# Mutating a minibinder against low molecular weight phosphotyrosine protein phosphatase

The target is low molecular weight phosphotyrosine protein phosphatase.

Target sequence: MSSERKVLFVCLGNICRSPIAEAVFCNLIEKNDVKDKWAVDSAAIGSWHVGKSPDRRALTVLQKYQIKYNGRARQVAVNDYHEYDFIFGMDDENIDDLKRRAPNNPKAQILLLGDFHPEGDRIIRDPYYDSDIKGFEKCYEQCVRCCEEFLKQYS

Starting binder sequence: MVEKLRREVKKLLKEVAKAAKESGKGVVIEATKDGNLTIESEEETEVIKDLQSMVFNYRVLVRRLNRAKTDKQKEETLEDMIKVLQHMIELLRQ

Here is the predicted structure of the unmutated complex.
Amino acid sequence: MSSERKVLFVCLGNICRSPIAEAVFCNLIEKNDVKDKWAVDSAAIGSWHVGKSPDRRALTVLQKYQIKYNGRARQVAVNDYHEYDFIFGMDDENIDDLKRRAPNNPKAQILLLGDFHPEGDRIIRDPYYDSDIKGFEKCYEQCVRCCEEFLKQYS
Amino acid sequence: MVEKLRREVKKLLKEVAKAAKESGKGVVIEATKDGNLTIESEEETEVIKDLQSMVFNYRVLVRRLNRAKTDKQKEETLEDMIKVLQHMIELLRQ
């Protein structure tokens, strides 16, 4: 039963940070020719944006780096804790909420994505309420650094 | 300064409650004694869903503020709280 490992990226709304993390990780596993070893998705803590495409600024940043993304927001389900090997939160409050919702004896490891940042930039701040795109660009850069380190450690 | 930002948050909390009451959108938003927010509505319009998301996000920031240990962390969190409250007021006044 395959050596495939499953990664779920989670933020509050699944329209800003977690779609960027998902897209970055997908791009990295493709570039490293290990796409057959990984499955990736993203989801939200909250239900308010279910079915929506990502924030336009998130799509703009991904397009700048020639990464396509067609995902739509969904909410974390109890079964995700049994399906996924890794569930990543973007900040400490995501981690608190993920652990609170977790069933008994989950398969998944619940981890802060930013703990993999090689320079200790732990928290991927929610840029949704920013007036410009700069927070989305920083989110992208943090996701690249963290996902590169995670893939290096687990490949 | 932290105390100046705390005062601005308290001011905006009152403005959110007033804007919700005046909006005609069928929503009640109230500030709690400990500086948090509650939201109640009998309707589920897209605007109300956006407001519910904003209140939830504000509550997350209150937890972060309570956890903060340095003035820099407190200031950053309070500034984000102000942004959320300003967006709520803007949406309520449309």

Every structure and every effect on binding described here is a computed prediction, not a measurement.

Mutant 1. The starting design is the first incumbent, the best design so far against which a mutant is judged. Phe56→Ile changes a residue on the binder's helix 2 whose ring rests against the target's Leu12 and Trp48. Predicted affinity falls sharply. The calculation can no longer place the binder reliably, which suggests that a shorter side chain, branched next to the backbone, is a poor substitute for the ring.

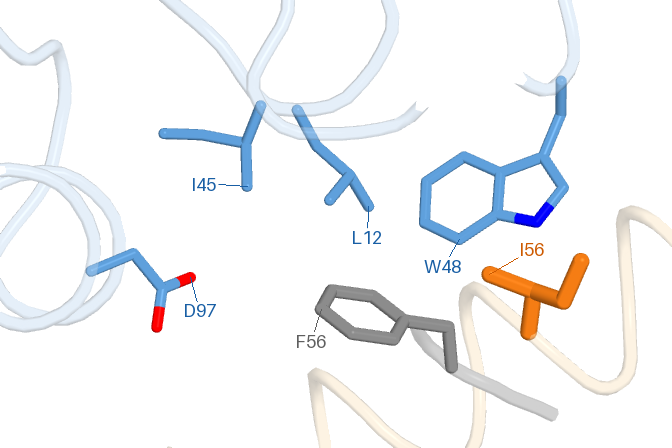
Phe56→Ile, with the old side chain in gray, the new one in orange, and the target's Leu12, Ile45, Trp48 and Asp97 in blue. Here and below, any dashes link polar atoms that lie close in one sampled model; the text follows the consensus of the predictions, so the two can differ.

Mutant 2. Gln52→Phe puts an aromatic ring on helix 2, where the glutamine only grazes the target's Trp48. The modelled interaction is essentially unchanged, and the incumbent stays. The new ring also just brushes Trp48, while the binder's Phe56 loses touch with the target's Leu12. Position 52 may lie too near the rim for a larger hydrophobic group to matter.

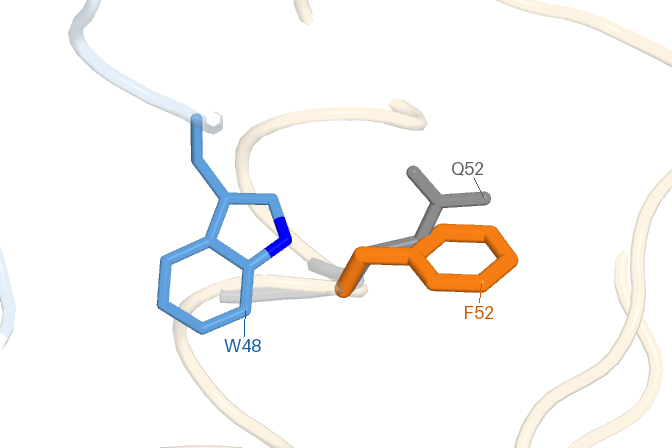
Gln52→Phe beside the target's Trp48.

Mutant 3. Asn57→Leu replaces a helix 2 amide that lies against the target's Leu12 and Tyr129 and hydrogen bonds to its Asp126. The mutation is strongly disfavored by the calculation, and no dependable complex emerges. Leucine is close to asparagine in shape but bulkier and unable to hydrogen bond, so either crowding or lost polarity could be responsible.

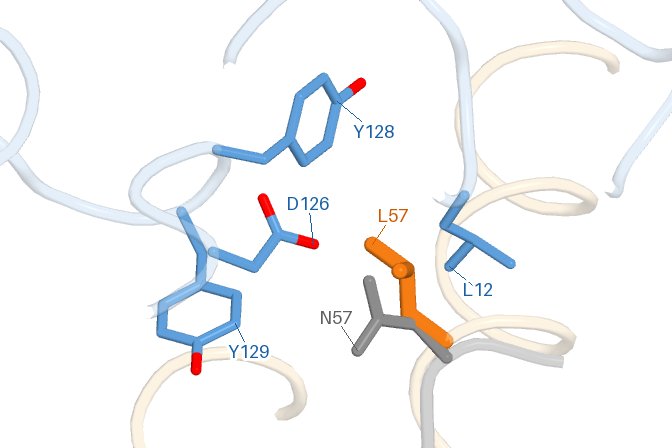
Asn57→Leu among the target's Leu12, Asp126, Tyr128 and Tyr129.

Mutant 4. Further along helix 2, Arg63→Pro removes a side chain that forms a salt bridge with the target's Asp97 while sitting near its like-charged Arg100. This mutant is predicted to bind far more weakly. Its position on the target becomes uncertain. Proline lacks the backbone NH that a helix uses for hydrogen bonding, so it probably distorts helix 2 as well as giving up the charge.

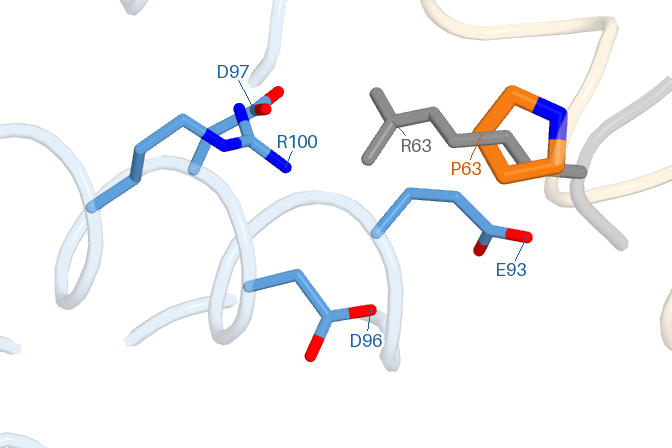
Arg63→Pro opposite the target's Glu93, Asp96, Asp97 and Arg100.

Mutant 5. Val60→Arg brings a positive charge to a helix 2 position that leans on the target's Glu93. Predicted affinity holds about level, so valine stays. The arginine touches the target's Leu12 and Glu93 and forms salt bridges with its Asp91 and Asp97, while the binder's Asn57 comes away from the target's Tyr129. That loss, and the cost of stripping water from a large charged group, may cancel what the salt bridges offer.

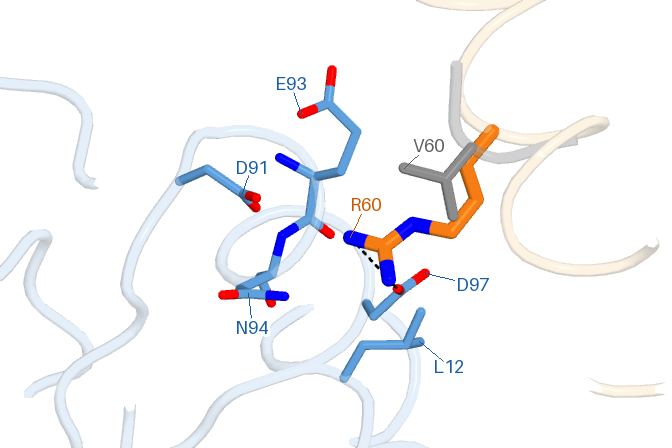
Val60→Arg with the target's Leu12, Asp91, Glu93 and Asp97.

Mutant 6. Arg63→Gly deletes the side chain that pairs with the target's Asp97. The modelled interaction gets much weaker, with no trustworthy binding arrangement. Glycine and proline both remove the salt bridge and both tend to destabilize helices, so these mutants cannot separate a need for charge from a need for a firm backbone.

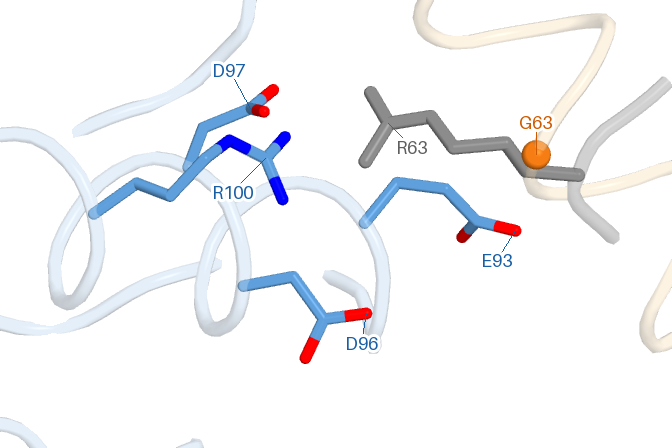
Arg63→Gly across from the target's Glu93, Asp96, Asp97 and Arg100.

Mutant 7. Ser53→Asn enlarges a small helix 2 residue that sits against the target's Trp48. Predicted affinity drops steeply. The complex is too uncertain for its contacts to be read, but a plausible inference is that an amide, which needs hydrogen bond partners, is costly to bury beside the tryptophan.

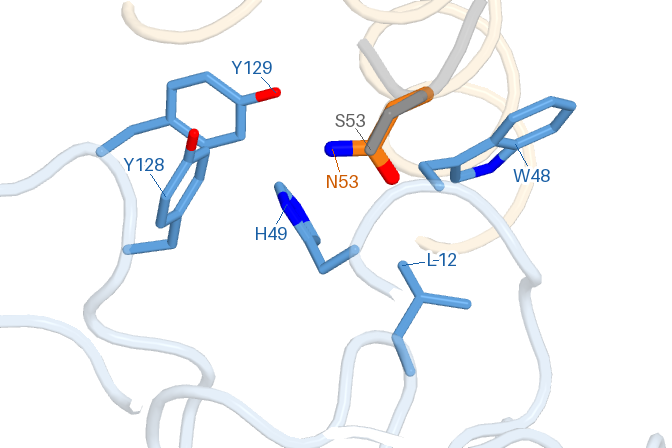
Ser53→Asn near the target's Leu12, Trp48, His49, Tyr128 and Tyr129.

Mutant 8. On the binder's helix 3, Lys83→His alters a residue that lies along the target's Tyr129, forms a salt bridge with its Asp130 and comes close to its positive Arg125. The calculation heavily disfavors the change and finds no convincing placement for the binder. Histidine is shorter and mostly neutral, so it probably cannot maintain the link to Asp130.

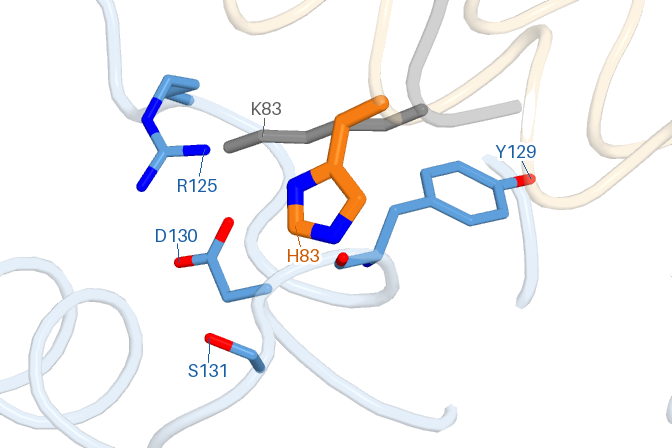
Lys83→His with the target's Arg125, Tyr129, Asp130 and Ser131.

Mutant 9. Ser53→Gln puts a longer amide in place of the serine touching the target's Trp48. The mutant is predicted to bind much more weakly. Yet the glutamine keeps that contact and also reaches the target's His49, hydrogen bonding to it. The contacts alone do not explain the drop, though burying an amide may again cost more than it returns.

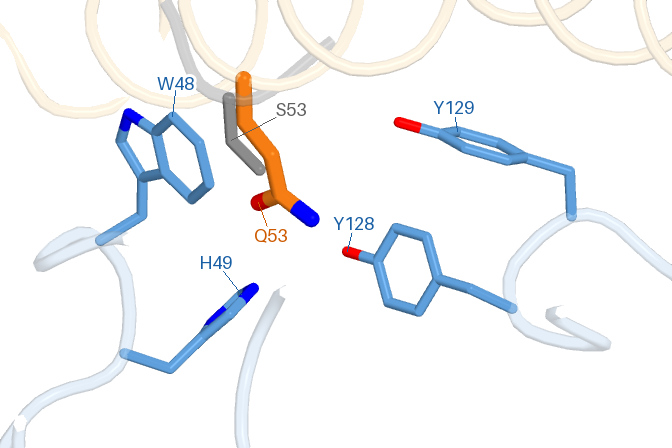
Ser53→Gln beside the target's Trp48, His49, Tyr128 and Tyr129.

Mutant 10. Early in helix 2, Glu46→Tyr exchanges an acid paired with the target's Lys52 for a neutral ring. Predicted affinity falls. The tyrosine finds no lasting contact with the target, so the lost salt bridge is the likely cause.

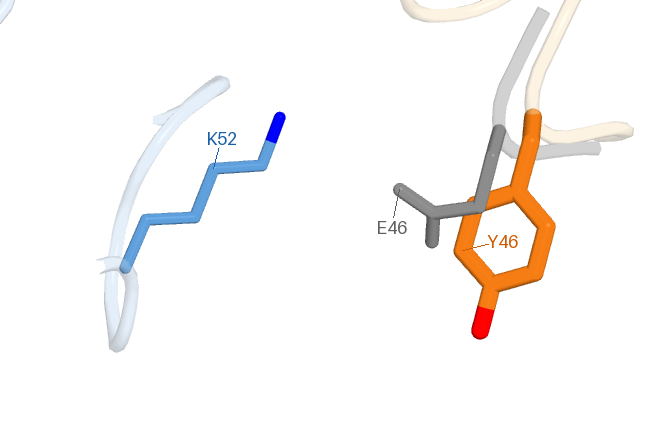
Glu46→Tyr and the target's Lys52.

Mutant 11. Asn57→Ser shortens the residue that touches the target's Leu12 and Tyr129 and hydrogen bonds to its Asp126. The modelled interaction gets much stronger, and this mutant becomes the incumbent. Serine gives up Leu12 and Asp126 but stays against Tyr129, now with a hydrogen bond to it. Taken with the leucine result, this suggests a tight space best filled by a small polar side chain.

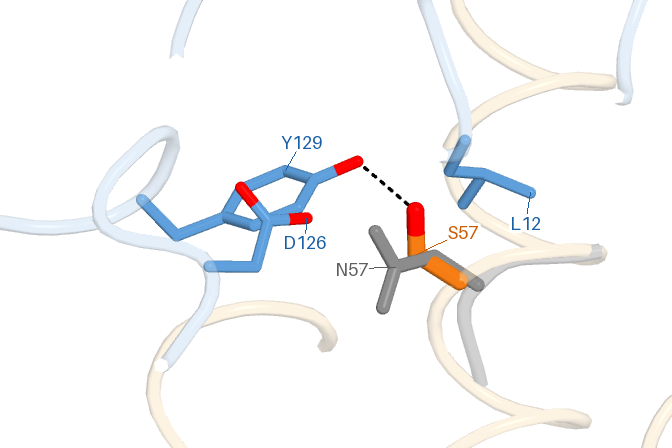
Asn57→Ser among the target's Leu12, Asp126 and Tyr129.

Mutant 12. With Ser57 now in the binder, Phe56→His puts a smaller, more polar ring where phenylalanine meets the target's Leu12 and Trp48. The mutation is disfavored by the calculation. Histidine keeps Trp48 but loses Leu12, and the binder's Arg64 ends up near the target's like-charged Arg17. Alongside isoleucine, this hints that position 56 needs both reach and a nonpolar surface.

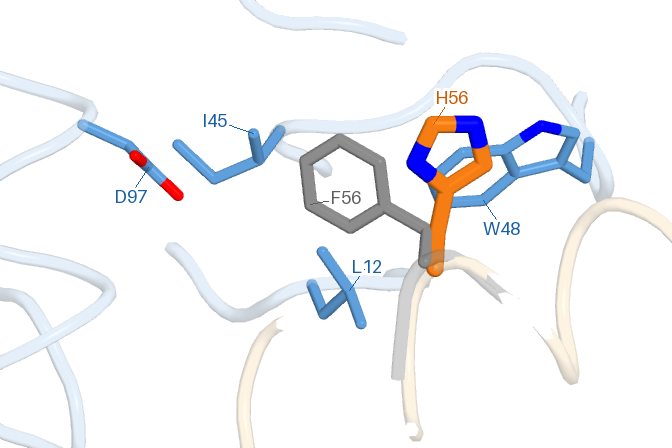
Phe56→His with the target's Leu12, Ile45, Trp48 and Asp97.

Mutant 13. Ser53→Val sets a small branched hydrophobic group where serine meets the target's Trp48. The modelled interaction gets weaker. Valine reaches nothing beyond Trp48, and the binder's Arg64 again approaches the target's Arg17. Valine is a modest helix former and may add awkward bulk near the backbone without covering more of the target.

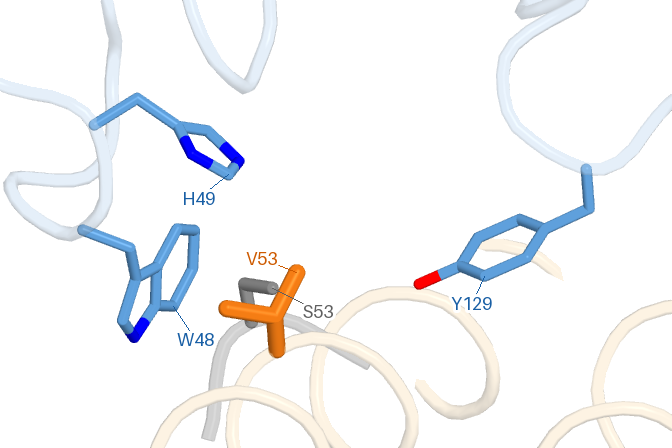
Ser53→Val next to the target's Trp48, His49 and Tyr129.

Mutant 14. Val60→Asn swaps the hydrophobic residue resting on the target's Glu93 for a neutral amide. Predicted affinity rises, and Asn60 joins Ser57 in the incumbent. The asparagine still lies against Glu93. Nearby, the binder's Arg63 gains a salt bridge to the target's Asp96, and a polar residue may simply suit these acidic surroundings better than valine. The binder's Arg64 nears the target's Arg17 here too, so that approach is unlikely to explain the previous two results by itself.

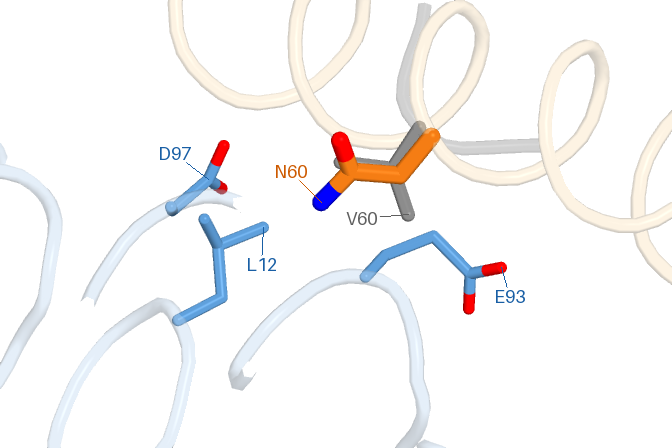
Val60→Asn facing the target's Leu12, Glu93 and Asp97.

Mutant 15. Asn60→Glu replaces the newly adopted amide beside the target's Glu93 with an acid. This mutant is predicted to bind far more weakly. The glutamate touches the target's Leu12 and Glu93 but brings its charge close to Asp91 and Asp97 on the same surface. The binder's Arg63 and Arg64 lose their salt bridges to the target's Asp96 and Asp91, respectively. Repulsion is a likelier cause than size, since the larger arginine is tolerated here.

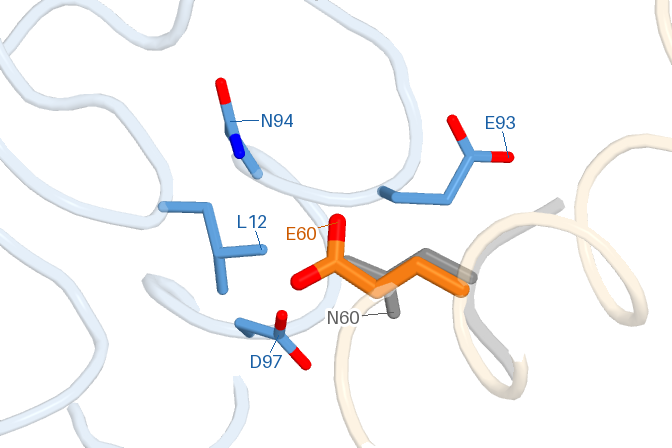
Asn60→Glu with the target's Leu12, Glu93, Asn94 and Asp97.

Mutant 16. Ser53→Phe installs a large aromatic ring in place of the serine lying against the target's Trp48. The calculation favors it, and Phe53 is carried forward with Ser57 and Asn60. The ring nestles among the target's Leu12, Gly13, Trp48, His49 and Tyr128. The binder's Asp50 gains a salt bridge to the target's Lys52 and the binder's Gln52 settles against Trp48, although Phe56 on the same helix loses Leu12. A broad nonpolar face appears to fill a hollow that valine cannot span and that amides suit poorly, though those mutations belong to earlier incumbents.

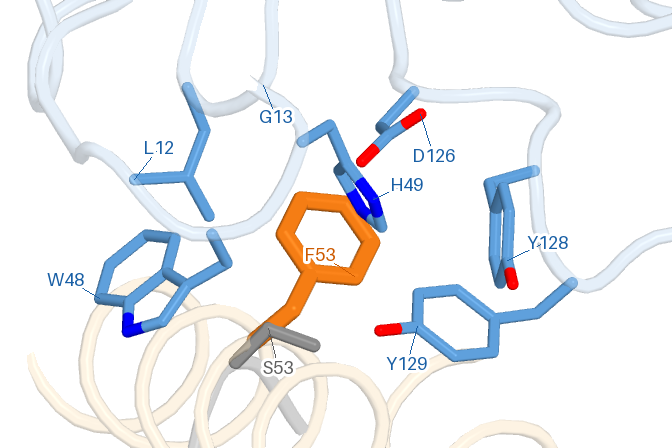
Ser53→Phe near the target's Leu12, Gly13, Trp48, His49 and Tyr128.

Mutant 17. Asp50→Glu lengthens the helix 2 acid that now pairs with the target's Lys52. Predicted affinity hardly moves, and the incumbent keeps aspartate. The glutamate trades the salt bridge for a hydrogen bond to the target's Tyr128, apparently an even exchange.

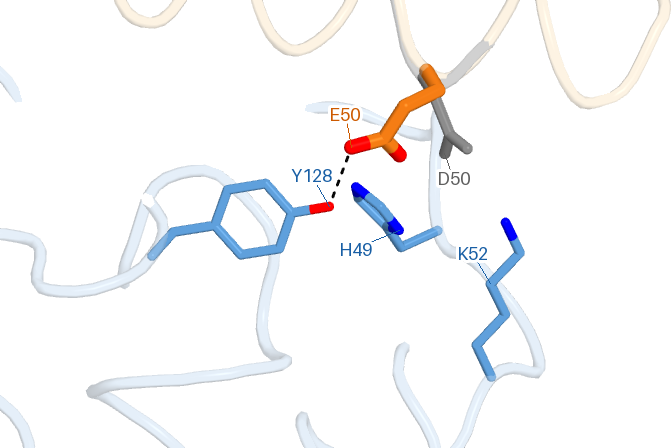
Asp50→Glu with the target's His49, Lys52 and Tyr128.

Mutant 18. Phe56→Met puts a flexible hydrophobic chain in place of the ring, which in this incumbent touches only the target's Trp48. The mutant is predicted to bind about as tightly, so phenylalanine remains. Methionine keeps Trp48 and regains the target's Leu12. It plausibly combines the reach that isoleucine lacks with the nonpolar character that histidine lacks, although the binder's Phe53 may also have made this position more forgiving.

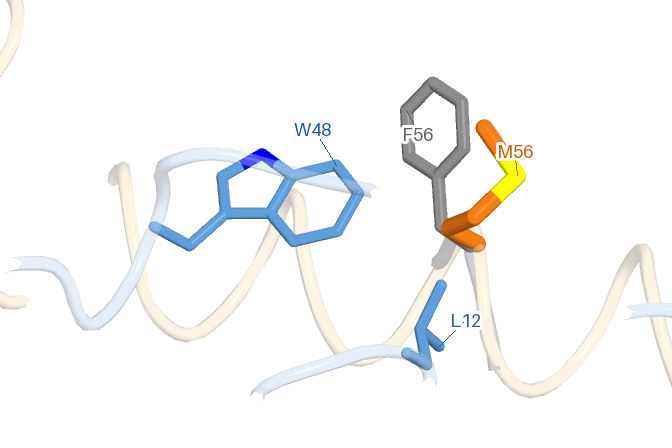
Phe56→Met beside the target's Leu12 and Trp48.

The best design overall is mutant 16, which carries Ser53→Phe, Asn57→Ser and Val60→Asn. It is predicted to bind far more tightly than the starting design, and its interface is modelled with confidence.

Final binder sequence: MVEKLRREVKKLLKEVAKAAKESGKGVVIEATKDGNLTIESEEETEVIKDLQFMVFSYRNLVRRLNRAKTDKQKEETLEDMIKVLQHMIELLRQ

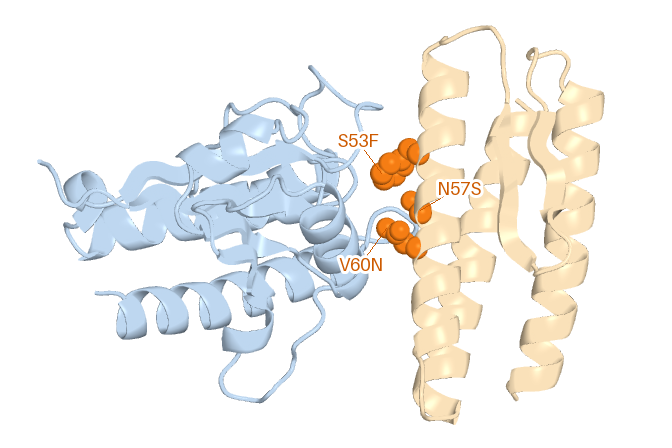
The whole final complex, with the target in pale blue, the binder in pale orange and the side chains that differ from the start as orange spheres.

Against this target, the predictions favor a binder whose helix 2 presents large nonpolar side chains to the target's loops around Leu12, Trp48 and Tyr128. That means phenylalanine at binder position 53, in preference to serine, valine or an amide, and phenylalanine or methionine at 56, in preference to isoleucine or histidine. Position 57 does best small and polar, with serine hydrogen bonding to the target's Tyr129, and leucine there is strongly disfavored. The binder's Met54, Val84 and His87 also surround that tyrosine, though no mutant tests them.

Facing the target's acidic stretch from Asp91 to Asp97, the predictions favor a neutral polar residue at binder position 60, while the binder's Arg63, Arg64 and Arg67 supply salt bridges. An extra arginine at 60 brings no clear computed gain, and an acid at 60, or proline or glycine at 63, carries a large predicted cost. Toward the edges, the calculation prefers to keep the binder's Glu46 paired with the target's Lys52, and the binder's Lys83 on helix 3 paired with the target's Asp130. Throughout, added contacts alone are an unreliable guide, and the favored side chains seem to be those whose size, polarity and charge all match the patch they face.